# Designing a minibinder for vitamin B12-independent methionine synthase

The target is vitamin B12-independent methionine synthase from Bacillota.

Target sequence: MNLGFDYSGLPTGIGSLPLTDPREATEFIMKKFADIPHWAQLPRAGEQEGFINQFIGPLTKVGLISVHGAKYYFNTDDQDWAARLGEFYAIYLAAAEGDDKALQYFAFPPDSAKGYYDFRKYLTEKGTGSARCLKGQISGLLSVGFALTDQNRRAAYYDPQIRDVLIKVLSMQGKLQARELAEFGLPVIIFVDDPGLYACGMSTHVTLKREEIIDELNAIFEQIHSAGAAVGVHSCAGMDWTILMESNLEIISFDAYEYFVSLASYSSELKQYMDRGGILAWGIVPTSEKLYQESAETLASLLGERLQALEGKGLDRDILLRQSLITPSCGTGLLTEELANKVYDITVQVSEKFRKGF

Starting binder: MKKPPEDLNDKEVAEEFRRIKRRVEEEGRKAFSDPEFMFEVMDLLNGPQDNPKVLKYKWKLIEGYLFHGPKYFIKQIDKTIAELESQ

Predicted complex (target, then binder):
Amino acid sequence: MNLGFDYSGLPTGIGSLPLTDPREATEFIMKKFADIPHWAQLPRAGEQEGFINQFIGPLTKVGLISVHGAKYYFNTDDQDWAARLGEFYAIYLAAAEGDDKALQYFAFPPDSAKGYYDFRKYLTEKGTGSARCLKGQISGLLSVGFALTDQNRRAAYYDPQIRDVLIKVLSMQGKLQARELAEFGLPVIIFVDDPGLYACGMSTHVTLKREEIIDELNAIFEQIHSAGAAVGVHSCAGMDWTILMESNLEIISFDAYEYFVSLASYSSELKQYMDRGGILAWGIVPTSEKLYQESAETLASLLGERLQALEGKGLDRDILLRQSLITPSCGTGLLTEELANKVYDITVQVSEKFRKGF
Amino acid sequence: MKKPPEDLNDKEVAEEFRRIKRRVEEEGRKAFSDPEFMFEVMDLLNGPQDNPKVLKYKWKLIEGYLFHGPKYFIKQIDKTIAELESQ
């Protein structure tokens, strides 16, 4: 699949930075990842900036999530539950059918995504510079679905009605980001960050049906695609990668430093994915103190070895080189500022080496 | 675990956090690739919802487990245990 620009080997980030000033974060990203800048998630700027909290505002506003101090839960026993559910679905349906006012219902609450609002303000005031694409992010269904519960402490994902609400709220938030970023006249990528997907492995206590998860993810992707944006999924742990390879996404973003062997073990499915235009975002730059023992040279060499390993498994070298992005292995939001800066600098340097000639 | 997490007193909750911490210390990122461990963690974090000492750290613990990695997660466990054991 084509992203609408020459993306091969360009660097981008996962989303989070250890800064608290939104403008400083935006300027940092625009300078480092000038071709594919992303808005900054700022987890140190407040609890509302948290990766689950950012995405539940529409649900608290309509009253499907009850809030009592620090307690948040879906209260399906509430005597007004059915009415609130009906209100939510009416808003959702209007938004999904193109009502812009209804879509704005899903906007981030004030103060929950300062980096997003500053990113758009920056682009309005100062332009897009040399950017070729804009990147946004949402948290994924499994991560949100297992982080939240109903009134009986059962994970939200297990209640089919609540699960459907989660699919729909996340799909509209992804759609809204895609629409708002597209206003700047560039291609848009939305990453779905879903580390909870590794729960789809072997569990004797939980029946997670692979095909149902693919269908549920595809429902989210469909809404993002309807706004003209491409979809990536990021997970920085080992998982059943065939779930993503068989989904309607454009980009698989993974930790290529520590989890390459996990992904490479699915070489037949990976070949099919890449032969149909699928893209790998190589998280080759570790977001840990291990980076102090690496250089752009050692990480570029490691990436070359990993490309050669996939070629040895039957993947086409020209496809691998063309259908790649370069990223950090994970977000940088809880690193030191020094280490986050090093992560971004080395990501750019590895990208430069990749693009000059592998 | 005999009791549901929501019925644990502060000492019992602290011991469950210590058990989870020990597993992460012993296995590192491997623990985070075990779906059964994820469900154990989420049951503990969501079970003591009425315990204000756990609630203070709940989102940092959830996000530490899901998004931020073992070192951050262990630090939030240590803070939570210290809070549970303070008088």

All structures and rankings here come from computed predictions of the interface, not from measurements.

## Glutamate 6 to arginine

What does reversing a charge in the binder's opening loop do? The mutant ranks higher and becomes the running best. Arg6 rests against the target's Arg153, as Glu6 did, but now brings like charges together, so the contacts do not readily explain the gain.

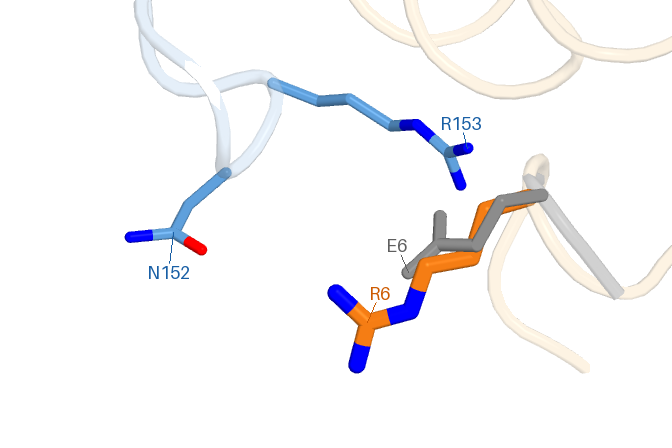
Glutamate 6 to arginine beside target Asn152 and Arg153, with the old side chain gray, the new one orange and target residues blue. The close-ups each come from a single predicted structure, whose polar contacts are dashed; only those that persist from model to model count as bonds in the text.

## Proline 35 to leucine, phenylalanine 67 to tyrosine, tyrosine 72 to methionine

How does the binder take replacements across helices 3, 4 and 5? Computed binding falls sharply, and they are discarded. Pro35 lay against target Tyr198 and Ala199, Phe67 against Phe51, Ile52 and Pro195, and Tyr72 against Leu334. The mutant cannot be placed reliably. A hydroxyl may suit Phe67's greasy surroundings poorly, but any of the three could be responsible.

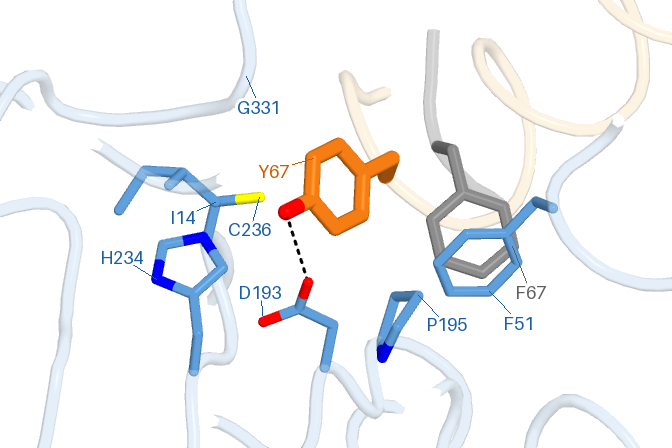
Phenylalanine 67 to tyrosine, with target residues including Phe51, Asp193 and Pro195.

## Phenylalanine 32 to glutamate, asparagine 46 to tyrosine

What if binder helix 2 trades a ring for a charge while helix 3 gains a ring? The mutant ranks far lower and is dropped. Phe32's backbone hydrogen-bonded to target Tyr198, and Asn46 touched target Thr149. With no dependable model of the new complex, the cause stays open.

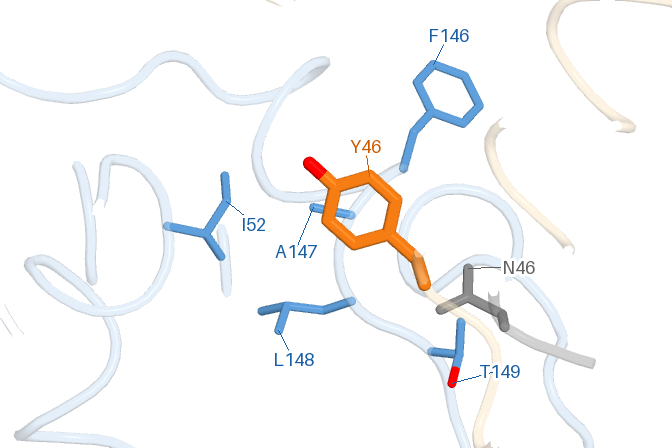
Asparagine 46 to tyrosine, near target Phe146, Ala147 and Thr149.

## Proline 35 to glycine, methionine 42 to phenylalanine

Suppose one side chain in binder helix 3 disappears and another turns aromatic? Computed binding goes up, and both replacements enter the running best. Gly35 largely gives up proline's contact with target Tyr198 and Ala199. Where Met42 only grazed target Phe146, Phe42 settles against it and Ala147. The ring plausibly covers this nonpolar surface better, though neither replacement is tested alone.

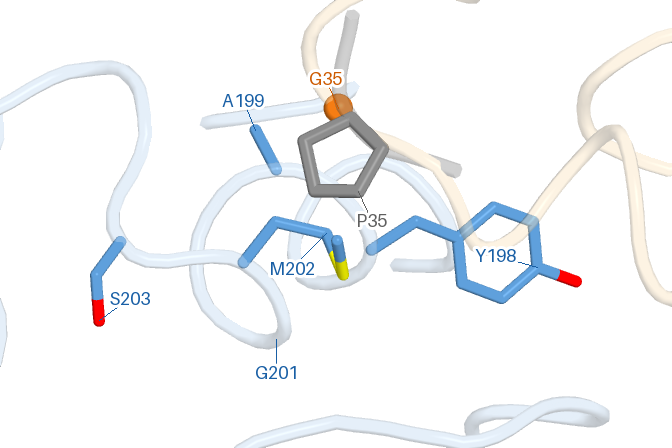
Proline 35 to glycine, near target Tyr198, Ala199 and Met202.

## Proline 48 to asparagine, histidine 68 to phenylalanine, tyrosine 72 to histidine

Where do these changes in binder helices 3 to 5 lead? The mutant ranks higher, and all three are carried forward. Phe68 keeps histidine's contacts with target Phe51 and Leu334 and also reaches Pro43 and Gly333, a patch that may prefer a nonpolar ring. His72 still meets target Leu334, while Asn48 loses proline's faint contact with target Arg153. Binder Asn46 and Lys58 also gain hydrogen bonds to the target's backbone, so the credit cannot be assigned.

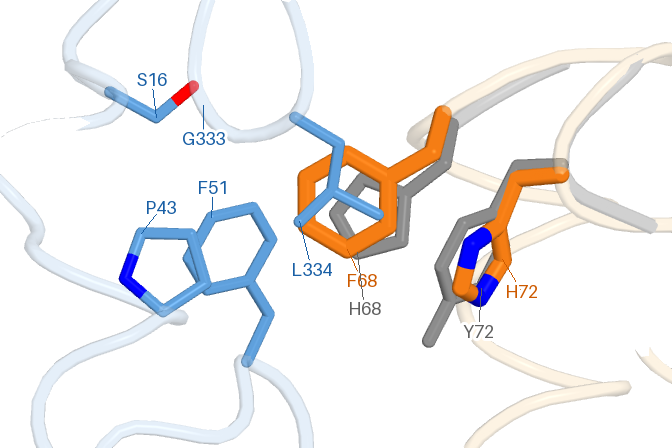
Histidine 68 to phenylalanine and tyrosine 72 to histidine, with target Pro43, Phe51, Gly333 and Leu334.

## Phenylalanine 39 to methionine, glycine 47 to aspartate

What comes of a flexible side chain and an added acid in binder helix 3? Computed binding holds about level, so the running best stays. Met39 keeps the contact with target Phe146 but loses Ala199 and His205. Asp47 preserves glycine's hydrogen bond to target Arg153, which uses the binder's backbone and needs no side chain.

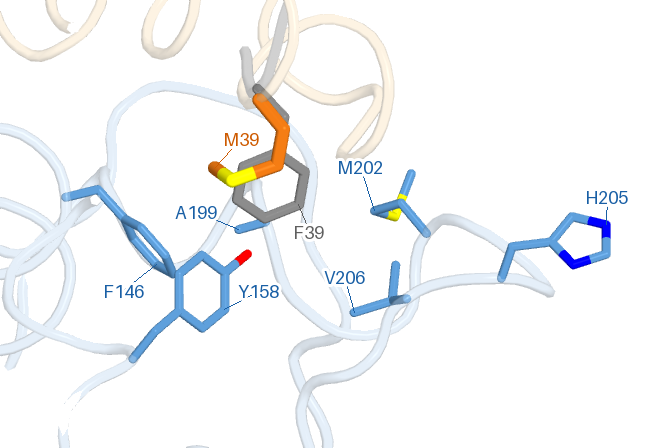
Phenylalanine 39 to methionine, near target Phe146, Ala199 and His205.

## Glutamate 36 to methionine

Does removing this charge from binder helix 3 matter? The ranking hardly moves, and the replacement is not kept. Glu36 leaned on target Met202, whereas Met36 lies against Ser203 and forms a backbone hydrogen bond with it. One contact seems simply to stand in for another.

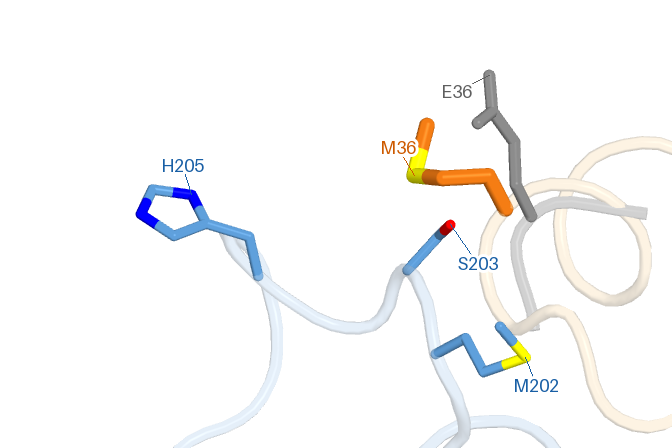
Glutamate 36 to methionine, beside target Met202, Ser203 and His205.

## Arginine 6 to aspartate

What happens when the binder's opening loop gets an acid again? The mutant ranks about the same, and Arg6 stays. Asp6 forms a salt bridge with target Arg153 but lacks arginine's hydrogen bond to the backbone of target Asn152. Charge alone evidently does not decide this position.

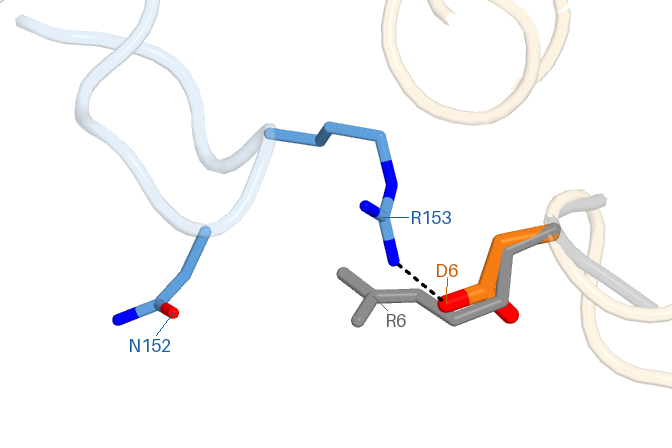
Arginine 6 to aspartate, beside target Asn152 and Arg153.

## Arginine 29 to tyrosine, methionine 38 to alanine, leucine 66 to arginine

How do these replacements in binder helices 2, 3 and 4 fare? Down goes computed binding, by a wide margin, and none is retained. Arg29 touched target Tyr259, Met38 covered Phe146, Gly196, Tyr198 and Ala199, and Leu66 met Ser143 and Pro195. The mutant's placement is uncertain. Alanine could leave a cavity and arginine could bury a charge, but these effects are not separated.

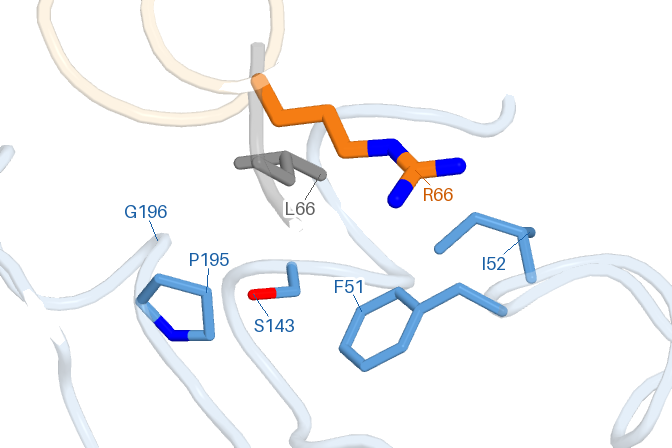
Leucine 66 to arginine, with target residues including Ser143 and Pro195.

## Lysine 30 to asparagine, phenylalanine 42 to tyrosine, phenylalanine 68 to valine

What if the binder's lysine shortens, one ring gains a hydroxyl and another is removed? This mutant ranks much lower and is set aside. Asn30 still hydrogen-bonds to target Tyr259, and Tyr42 still meets target Phe146 and Ala147. Val68 keeps target Leu334 but loses Pro43, Phe51 and Gly333. That lost coverage is a likely contributor, though the other replacements may also cost something.

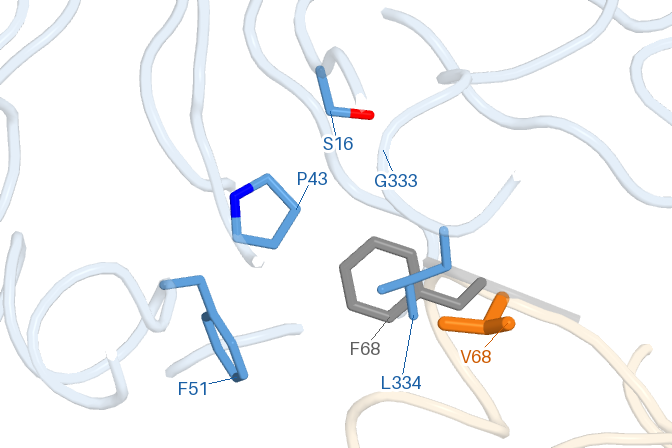
Phenylalanine 68 to valine, with target Pro43, Phe51, Gly333 and Leu334.

## Histidine 72 to tyrosine

What does restoring the original residue in binder helix 5 do? Computed binding is essentially unchanged, and His72 remains. Either ring rests on target Leu334, suggesting that the earlier gain owed more to the replacements at binder positions 48 or 68.

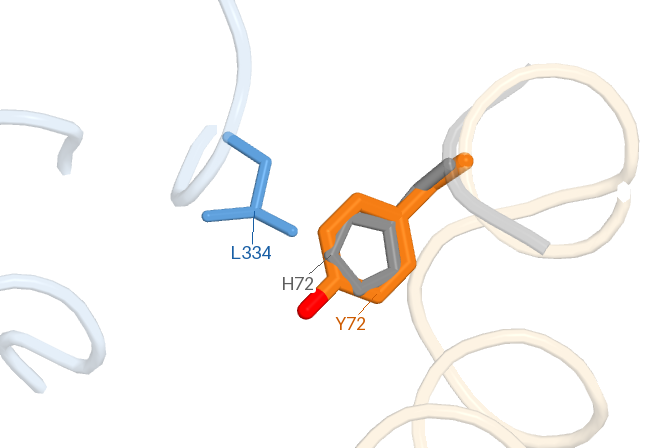
Histidine 72 to tyrosine, beside target Leu334.

## Phenylalanine 39 to tyrosine

How much does one hydroxyl in binder helix 3 count? The mutant ranks level with the running best, which keeps Phe39. Tyr39 holds on to target His205 but loses Phe146 and Ala199. As with methionine, this position appears to tolerate reduced contact.

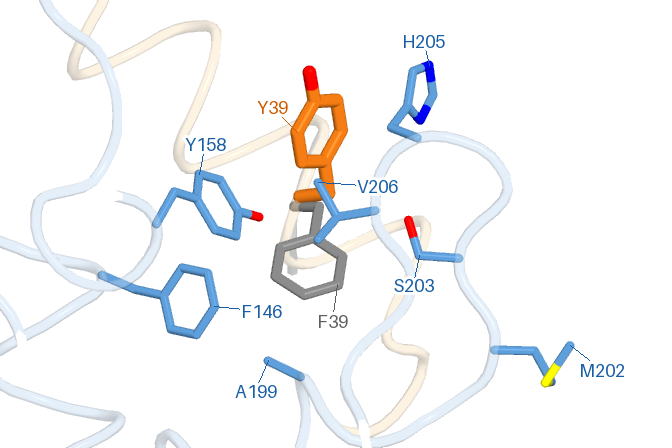
Phenylalanine 39 to tyrosine, near target Phe146, Ala199 and His205.

## Phenylalanine 32 to serine, asparagine 46 to glutamine

What follows from a small polar residue in binder helix 2 and a longer amide in helix 3? Computed binding drops steeply, and the pair is rejected. Ser32 loses the backbone hydrogen bond to target Tyr198. Gln46 keeps asparagine's contacts with target Phe146 and Thr149, but binder Phe42 and Lys58 lose hold of target Ala147. The longer amide may crowd its neighbors, or serine may unsettle its helix.

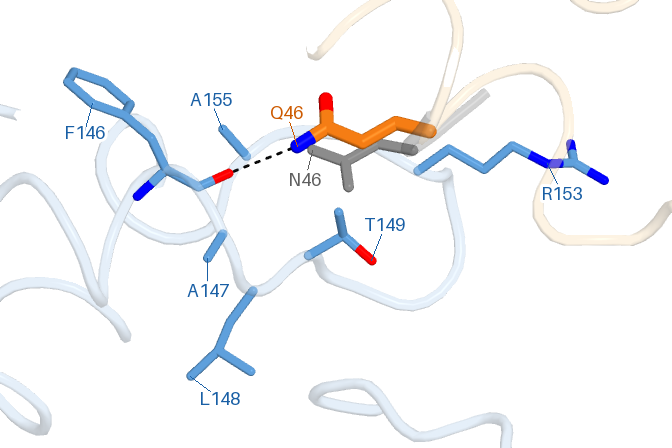
Asparagine 46 to glutamine, near target Phe146, Ala147 and Thr149.

## Phenylalanine 32 to leucine, methionine 38 to phenylalanine, phenylalanine 68 to leucine

What about exchanging hydrophobic residues in binder helices 2, 3 and 4? The ranking is much the same, and the running best stands. Leu32 also loses the hydrogen bond to target Tyr198, so that bond seems dispensable. Phe38 keeps most of methionine's contacts, and Leu68 retains target Phe51 and Leu334. Sizable nonpolar side chains may be enough here.

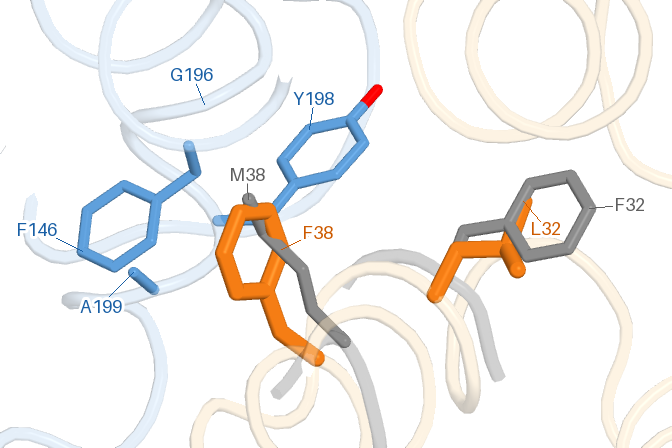
Methionine 38 to phenylalanine and phenylalanine 32 to leucine, with target Phe146, Gly196, Tyr198 and Ala199.

## Serine 33 to alanine, glutamate 63 to aspartate, tyrosine 65 to tryptophan

Are these conservative replacements in binder helices 2 and 4 equivalent to the originals? The mutant ranks lower and is not adopted. Ala33 and Trp65 only brush target Gly238 and Tyr198, respectively, where their predecessors sat snugly. Asp63 loses glutamate's hydrogen bond to the backbone of target Phe51, perhaps because it is too short. Any of these losses could contribute.

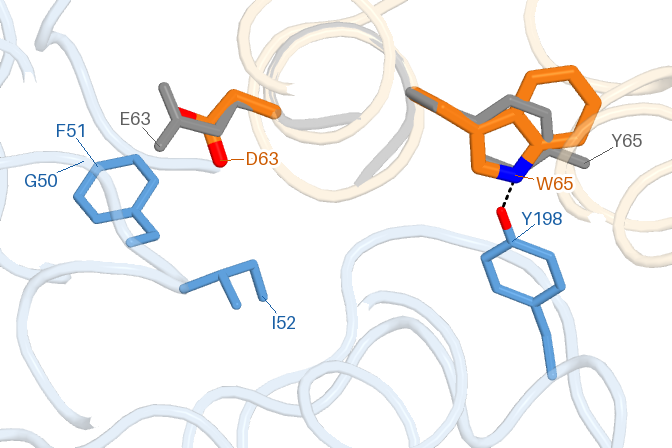
Glutamate 63 to aspartate and tyrosine 65 to tryptophan, with target Gly50, Phe51, Ile52 and Tyr198.

## What this target wants from a binder

The best design carries Arg6, Gly35, Phe42, Asn48, Phe68 and His72. It ranks far higher than the start, with a confidently predicted interface.

Final binder: MKKPPRDLNDKEVAEEFRRIKRRVEEEGRKAFSDGEFMFEVFDLLNGNQDNPKVLKYKWKLIEGYLFFGPKHFIKQIDKTIAELESQ

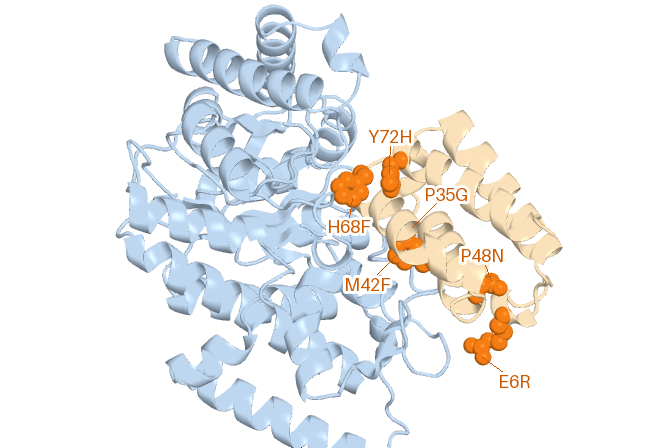
The final complex, with the target pale blue, the binder pale orange and side chains that differ from the start as orange spheres.

The predictions favor broad nonpolar coverage from binder helices 3 and 4. Met38 and Phe42 cover the surface around target Phe146, while Trp59, Leu66, Phe67 and Phe68 cover the region spanning target Ile52, Phe51, Pro195 and Leu334. Among polar contacts, binder Asn46, Lys58 and Glu63 hydrogen-bond to the target's backbone, and Asp50 pairs with target Lys71 and Arg153. Binder positions 6, 36, 39 and 72 accept some variety.

The lower-ranking mutants all combine replacements, so their warnings are tentative. They argue against small side chains at binder positions 38 and 68, polar ones at 32, 66 and 67, a larger one at 46 and a shorter acid at 63.